User: How does this starting nanobody sit on its target, a DUF3553 domain-containing protein from Terriglobia?

Target: MATKQPYAPGAQVEHGKFGLGSVVTCTDEYIVIKFDDHGEKKFISSMALASLKKSDRTPPVEKRATRARKKVAAPPPAAPPTPASQT

Starting nanobody: QVQLVESGGGLVQAGGSLRLSCAASGRGSSIIIVGWFRQAPGKERDIVAAIDLDTGGTYYADSVKGRFTISRDNAKNTVYLQMNSLKPEDTAVYYCNAQYIDGDGGYLGTSWGQGTQVTVSS

Backbone model:
Amino acid sequence: MATKQPYAPGAQVEHGKFGLGSVVTCTDEYIVIKFDDHGEKKFISSMALASLKKSDRTPPVEKRATRARKKVAAPPPAAPPTPASQT
Amino acid sequence: QVQLVESGGGLVQAGGSLRLSCAASGRGSSIIIVGWFRQAPGKERDIVAAIDLDTGGTYYADSVKGRFTISRDNAKNTVYLQMNSLKPEDTAVYYCNAQYIDGDGGYLGTSWGQGTQVTVSS
């Protein structure tokens, strides 16, 4: 898929249900947004366009991007990161 | 789980109209957005239109703007696609998709309908 997204990583958005968030990744198929109050959500990119609006807010200062470790492909959202050291 | 059933497809002459319906069941109150996609033979499945069920915000692909209208009836958990001024290139299987909040809060679930054929004859 070509990369034609209306939002770049770092873009600030507002969702009617989830409030303000920061775009983490946007591909042709999916957009991942970290919402201030609801964590990360993954939407189908094209459909999300109906729900998202650009926000003028200053992006929140982010401190842990260098460590972006992930999910251990493990259990559902209550399962945080790796068993290694903690956040 | 959310289940989706499309209806309203069929054969229509170019210039004609059809209205597709996407009826949702299961976790209807948790659905946040519904979209229509279409797939013609040999092509990828592409977005047609989407609607946010809370705000009513909409999105339309450029190829259908001005001709198609997506709408909702939240009381019936149903989303409609009114297709006017149909062209042969609108021929495709049309699928509805819903993204919804999983009950445990962390995930957005997604469901696809089975598809309904729309054929526009010239």

Expert: With each chain numbered sequentially, the binder's I33, F37, A50 and N97 gather around the target's helical M47. Along that helix, binder I47 meets S46, Y59 covers L49 and A50, and D52 hydrogen-bonds to S51. CDR3 follows a target strand: Q99 lies against F43 and I44 and bonds to the I44 backbone, L108 contacts K41 and F43, and the G105 backbone bonds to K41. Binder I32 and I101 reach F18 in a target loop. All structures and effects here come from computation, not experiment.

User: What happens with A to F at position 50 and D to K at position 54, both in CDR2?

Expert: The pair is predicted to weaken binding greatly, leaving no reliable pose. Binder A50 sits against target M47, where a ring may not fit, and K54 would put a positive charge near target K17. Either could be responsible.

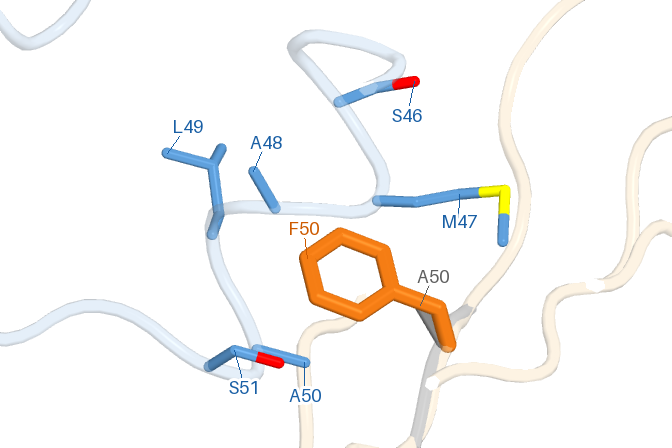
A to F at position 50 on the parent's pose near target S46 to S51, with the old side chain gray, the new orange and the target blue. These views use one predicted model apiece and draw its polar contacts as dashes; some don't hold up in repeat predictions, and the text doesn't count them.

User: What about Y to F at position 59, N to D at 97, G to R at 105 and Y to F at 107?

Expert: This design is predicted to weaken binding. Binder F59 keeps the helix contacts and F107 gains target K42 and I44, but D97 only grazes M47 and R105 lacks the backbone bond to K41. The pose moves, and binder I32 leaves F18. A charge beside greasy M47 may be unwelcome, though no replacement is isolated.

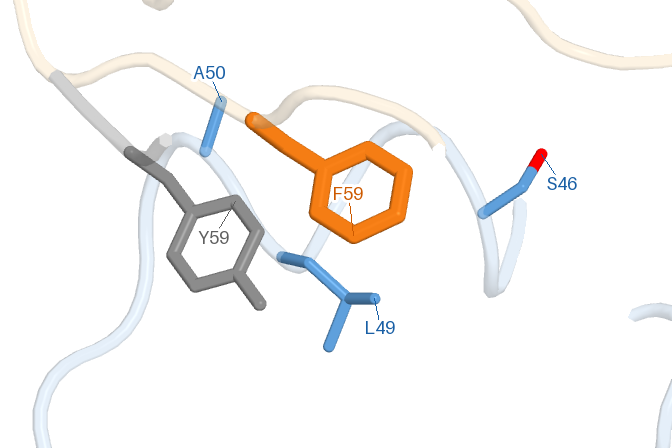
Y to F at position 59, beside target S46, L49 and A50.

User: And S to T at position 30 with D to N at 54?

Expert: These are predicted to strengthen binding, and the design becomes the parent. Binder T30, in CDR1, has no lasting contact, and N54 merely brushes target G16 and K17. Elsewhere, binder I33 gains target F43 while I101 loosens from K17. The contacts offer no clear cause.

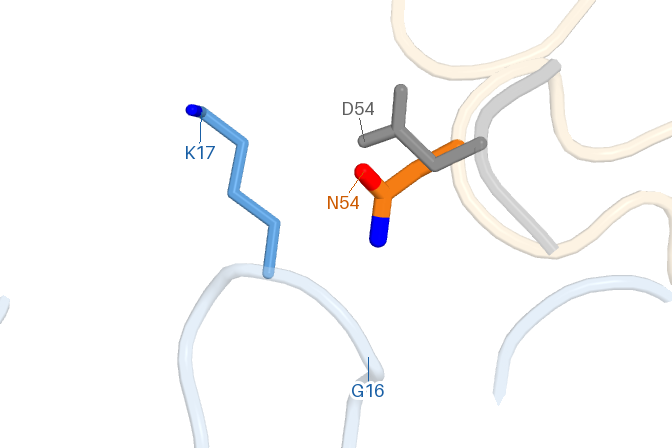
D to N at position 54, near target G16 and K17.

User: How does that parent respond to I to T at position 32 and D to V at 52?

Expert: Predicted binding weakens sharply, and the placement becomes uncertain. Threonine offers less nonpolar surface than binder I32 lays on target K17 and F18, and valine cannot make D52's hydrogen bond to target S51. Both losses may matter.

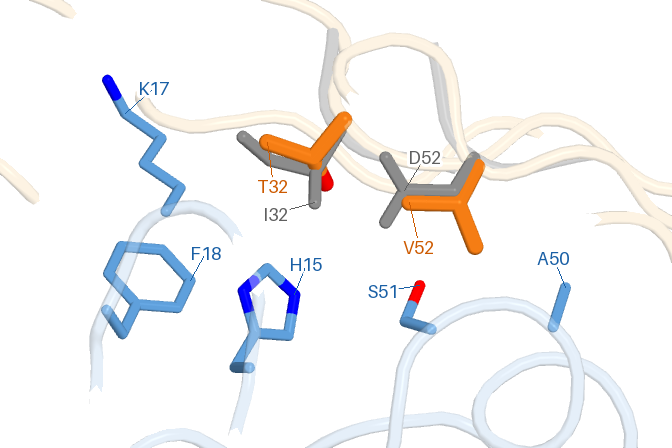
D to V at position 52 and I to T at 32 on the parent's pose, near target K17, F18 and S51.

User: What of D to R at position 52 with L to M at 108?

Expert: Much weaker binding is predicted, without a trustworthy pose. Arginine puts a long, positive side chain where a short acid bonds to target S51. Methionine is a milder change from CDR3's L108, which rests on target F43, so I suspect position 52 more.

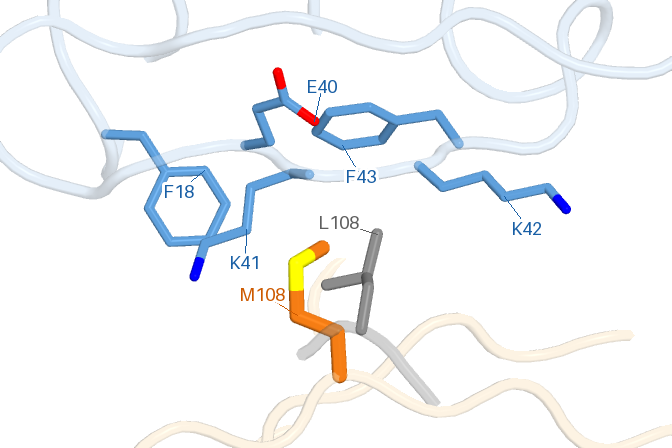
L to M at position 108 on the parent's pose, near target K41 and F43.

User: And G to E at position 35 with Y to F at 107?

Expert: They are predicted to weaken binding severely, and no convincing pose emerges. Binder G35 lies at the edge of target M47, where glutamate would add bulk and charge. Y107 only skims target K41, and an earlier design containing F107 retains a pose, which points toward position 35.

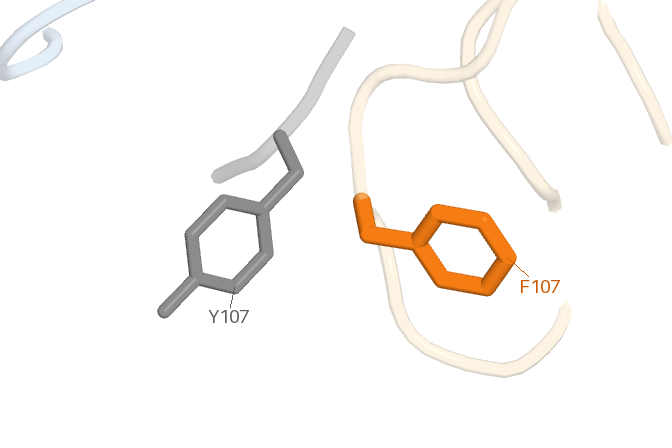
Y to F at position 107, laid onto the parent's pose.

User: What follows from I to V at position 33 and G to E at 57?

Expert: Binding is predicted to weaken. The shorter V33 in CDR1 keeps target M47 but gives up F43 and S51. E57 in CDR2 forms a salt bridge with target K53, yet binder A50 loses M47 and Q99 loses a bond to the target's K42 backbone. A new salt bridge need not improve the whole interface.

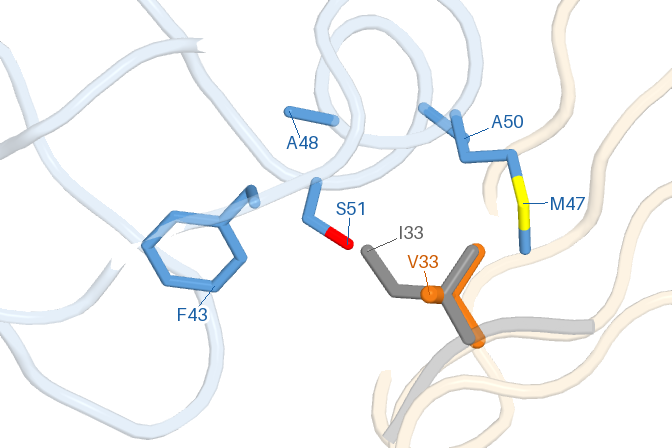
I to V at position 33, near target F43, M47 and S51.

User: What about I to F at position 32 and I to T at 101?

Expert: The prediction is weaker binding. Binder F32 trades target K17 for H15 and F43 while keeping F18, and T101 loses its light touch on that loop. Contacts appear elsewhere, including a bond from binder D52 to target H15, but N97 leaves M47 and L108 leaves F43. Those central losses may outweigh the gains.

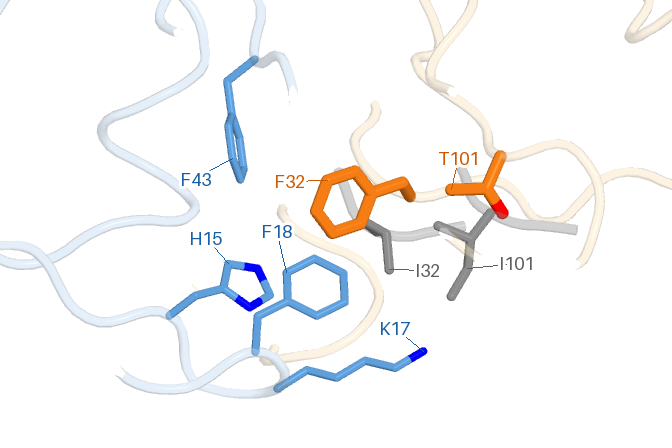
I to F at position 32 and I to T at 101, near target H15, K17, F18 and F43.

User: Suppose I to V at position 33 comes with G to L at 109?

Expert: That combination is predicted to strengthen binding, and both replacements carry forward. Binder V33 again keeps only target M47, while L109 has no persistent contact, so the contacts do not explain the gain. Leucine might steady CDR3. Valine's mixed showing suggests that its partner replacement matters.

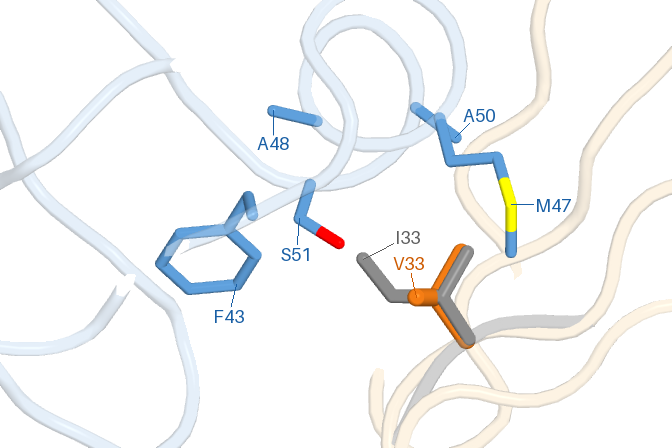
I to V at position 33, beside target M47 and nearby F43.

User: Now G to K at position 35, Y to F at 59, Y to D at 107 and T to A at 110?

Expert: A large loss of binding is predicted, with no dependable pose. In the parent, Y59 covers the target helix, while Y107 and T110 lightly touch target K41 and I44. Lysine at 35 could crowd target M47, as glutamate might, but the other replacements may contribute.

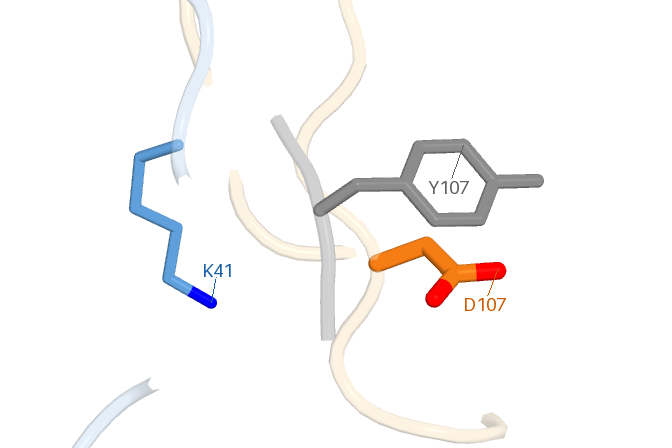
Y to D at position 107 on the parent's pose, near target K41.

User: How about L to A at position 53, I to L at 101, G to E at 103 and G to P at 106?

Expert: Together they are predicted to strengthen binding, making this the parent. Binder L101 settles onto target F18, which I101 only brushes. P106 keeps glycine's backbone bond to target K41 and may stiffen CDR3. A53 and E103 make no steady contact, while binder N54 gains a bond to the target's G16 backbone. The credit belongs to the set.

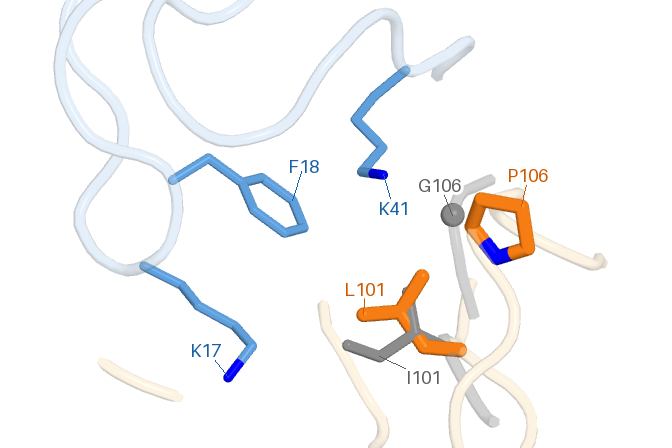
G to P at position 106 and I to L at 101, near target K17, F18 and K41.

User: What do G to H at position 35, I to L at 51, T to V at 58 and L to D at 101 do?

Expert: They are predicted to weaken binding drastically, and the pose is unresolved. Binder I51 and T58 only graze target A50. Likelier causes are histidine crowding target M47 and aspartate replacing the leucine against F18's nonpolar ring.

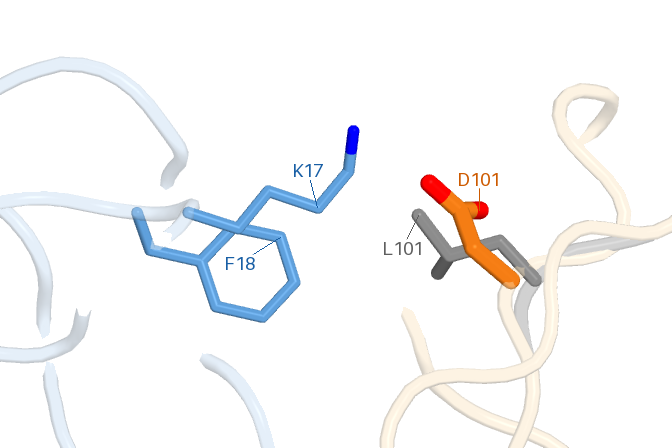
L to D at position 101 on the parent's pose, near target K17 and F18.

User: What if T to S at position 30 and N to D at 54 restore the starting residues?

Expert: Predicted binding is essentially unchanged, and the parent stays. Binder T30's faint contact with target K17 disappears, as does N54's bond to G16. The pair's earlier benefit apparently depends on the surrounding sequence.

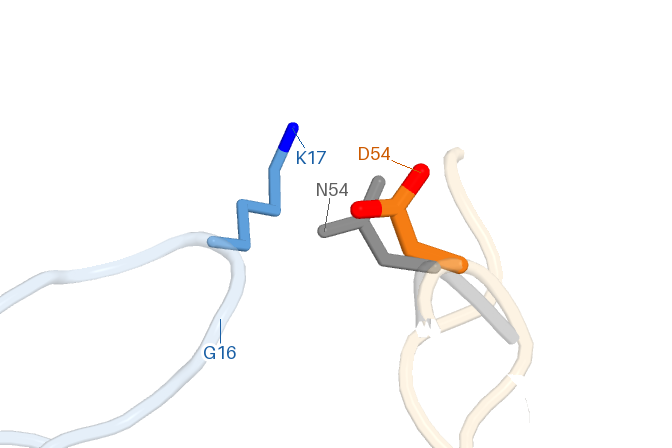
N to D at position 54, near target G16 and K17.

User: And S to A at position 29, V to I at 33, D to L at 102 and T to D at 110?

Expert: This set is predicted to weaken binding. Binder I33 regains target F43 and D110 lies against I44, while A29 and L102 stay out of steady contact. However, the pose shifts, binder N54 loses its bond to G16, and L108 leaves K41. The rearrangement may cost more than the added packing returns.

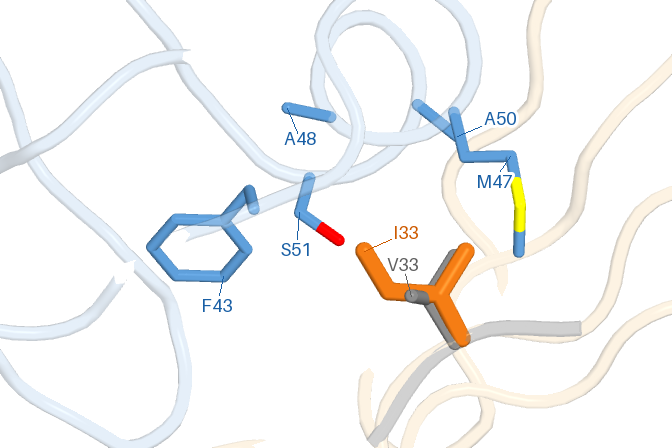
V to I at position 33, near target F43 and M47.

User: What about N to G at position 54 with Y to S at 59?

Expert: Little change in binding is predicted, so the parent is kept. Binder G54 lacks the bond to target G16, and S59 still contacts target L49 and A50 in a shifted pose. Neither that bond nor the tyrosine ring appears essential.

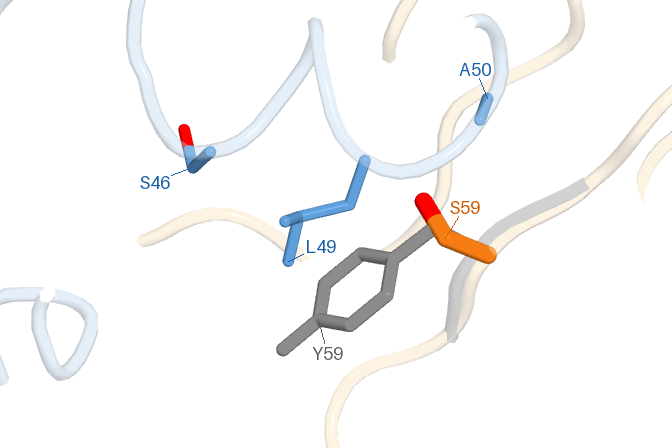
Y to S at position 59, with the parent laid onto the new pose, near target S46, L49 and A50.

User: Consider I to V at position 32, G to K at 35, D to Y at 52 and N to R at 54.

Expert: Binding is predicted to weaken greatly, with no credible pose. Valine shortens the side chain on target K17 and F18, lysine may crowd M47, tyrosine displaces the acid bonded to S51, and arginine brings positive charge near K17. Their effects cannot be separated.

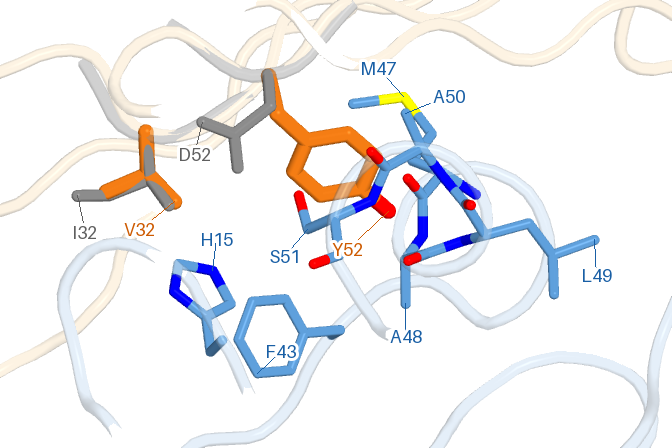
D to Y at position 52 and I to V at 32 on the parent's pose, near target H15, M47 and S51.

User: What happens with T to S at position 55 and L to Y at 108?

Expert: The prediction is far weaker binding. Binder S55 loses only a glancing contact with target G16. Y108 keeps target F43 but contacts K42 instead of K41. The larger ring may fit the strand poorly, though these modest contact changes hardly explain so large a drop.

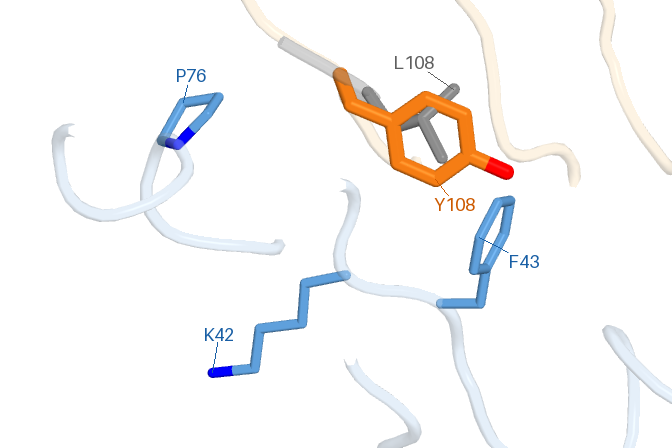
L to Y at position 108, with the parent laid onto the new pose, near target K42 and F43.

User: And A to L at position 50 with L to R at 108?

Expert: These are predicted to weaken binding heavily, leaving the pose in doubt. Leucine may overfill the space binder A50 occupies beside target M47. Arginine would bring positive charge to the patch that L108 covers on target K41 and F43.

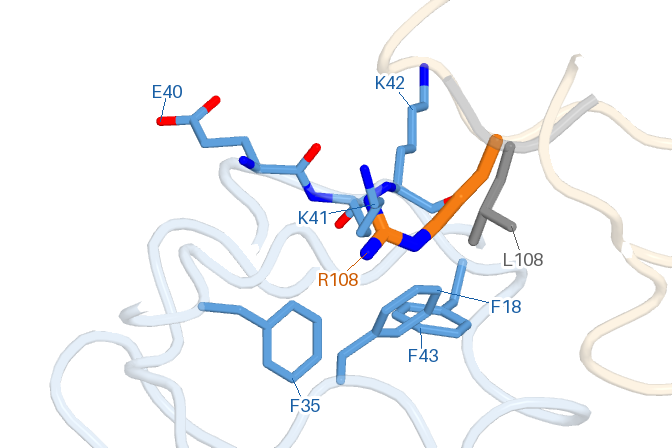
L to R at position 108 on the parent's pose, near target E40 to F43.

User: Which design comes out best overall?

Expert: The current parent, which has a confident modelled interface and is predicted to bind far more strongly than the start. It carries T30, V33, A53, N54, L101, E103, P106 and L109.

Its sequence: QVQLVESGGGLVQAGGSLRLSCAASGRGSTIIVVGWFRQAPGKERDIVAAIDANTGGTYYADSVKGRFTISRDNAKNTVYLQMNSLKPEDTAVYYCNAQYLDEDGPYLLTSWGQGTQVTVSS

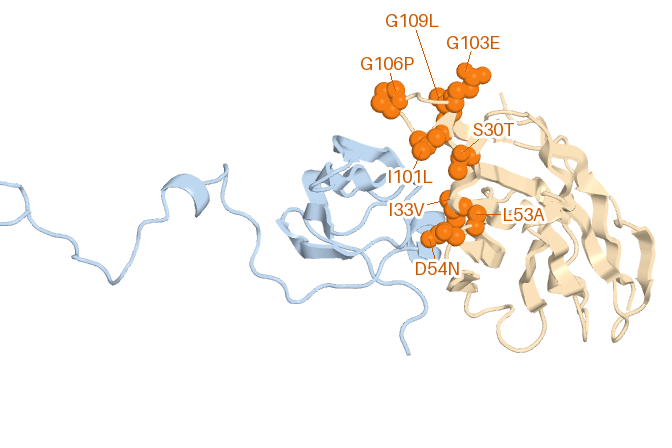
The final complex, with the target pale blue, the binder pale orange and side chains that differ from the start as orange spheres.

User: What does this target want from a binder?

Expert: The predictions favor a close, largely nonpolar seat for target M47, formed by binder V33, F37, A50 and neutral N97, with glycine at 35. Along the helix, they favor I47 against target S46 and a short hydrogen-bonding D52 at target S51. On the strand, they favor Q99 bonding to the target's K42 and I44 backbone, P106's backbone bonding to K41, and leucine at 108 over K41 and F43. Target F18 suits aliphatic side chains, here binder I32 and L101. Binder positions 54 and 59 appear more forgiving.

The predictions argue against enlarging binder positions 35 and 50, replacing D52 or L108, and putting polar residues against target F18. Because every design combines replacements, these are patterns across designs rather than isolated effects.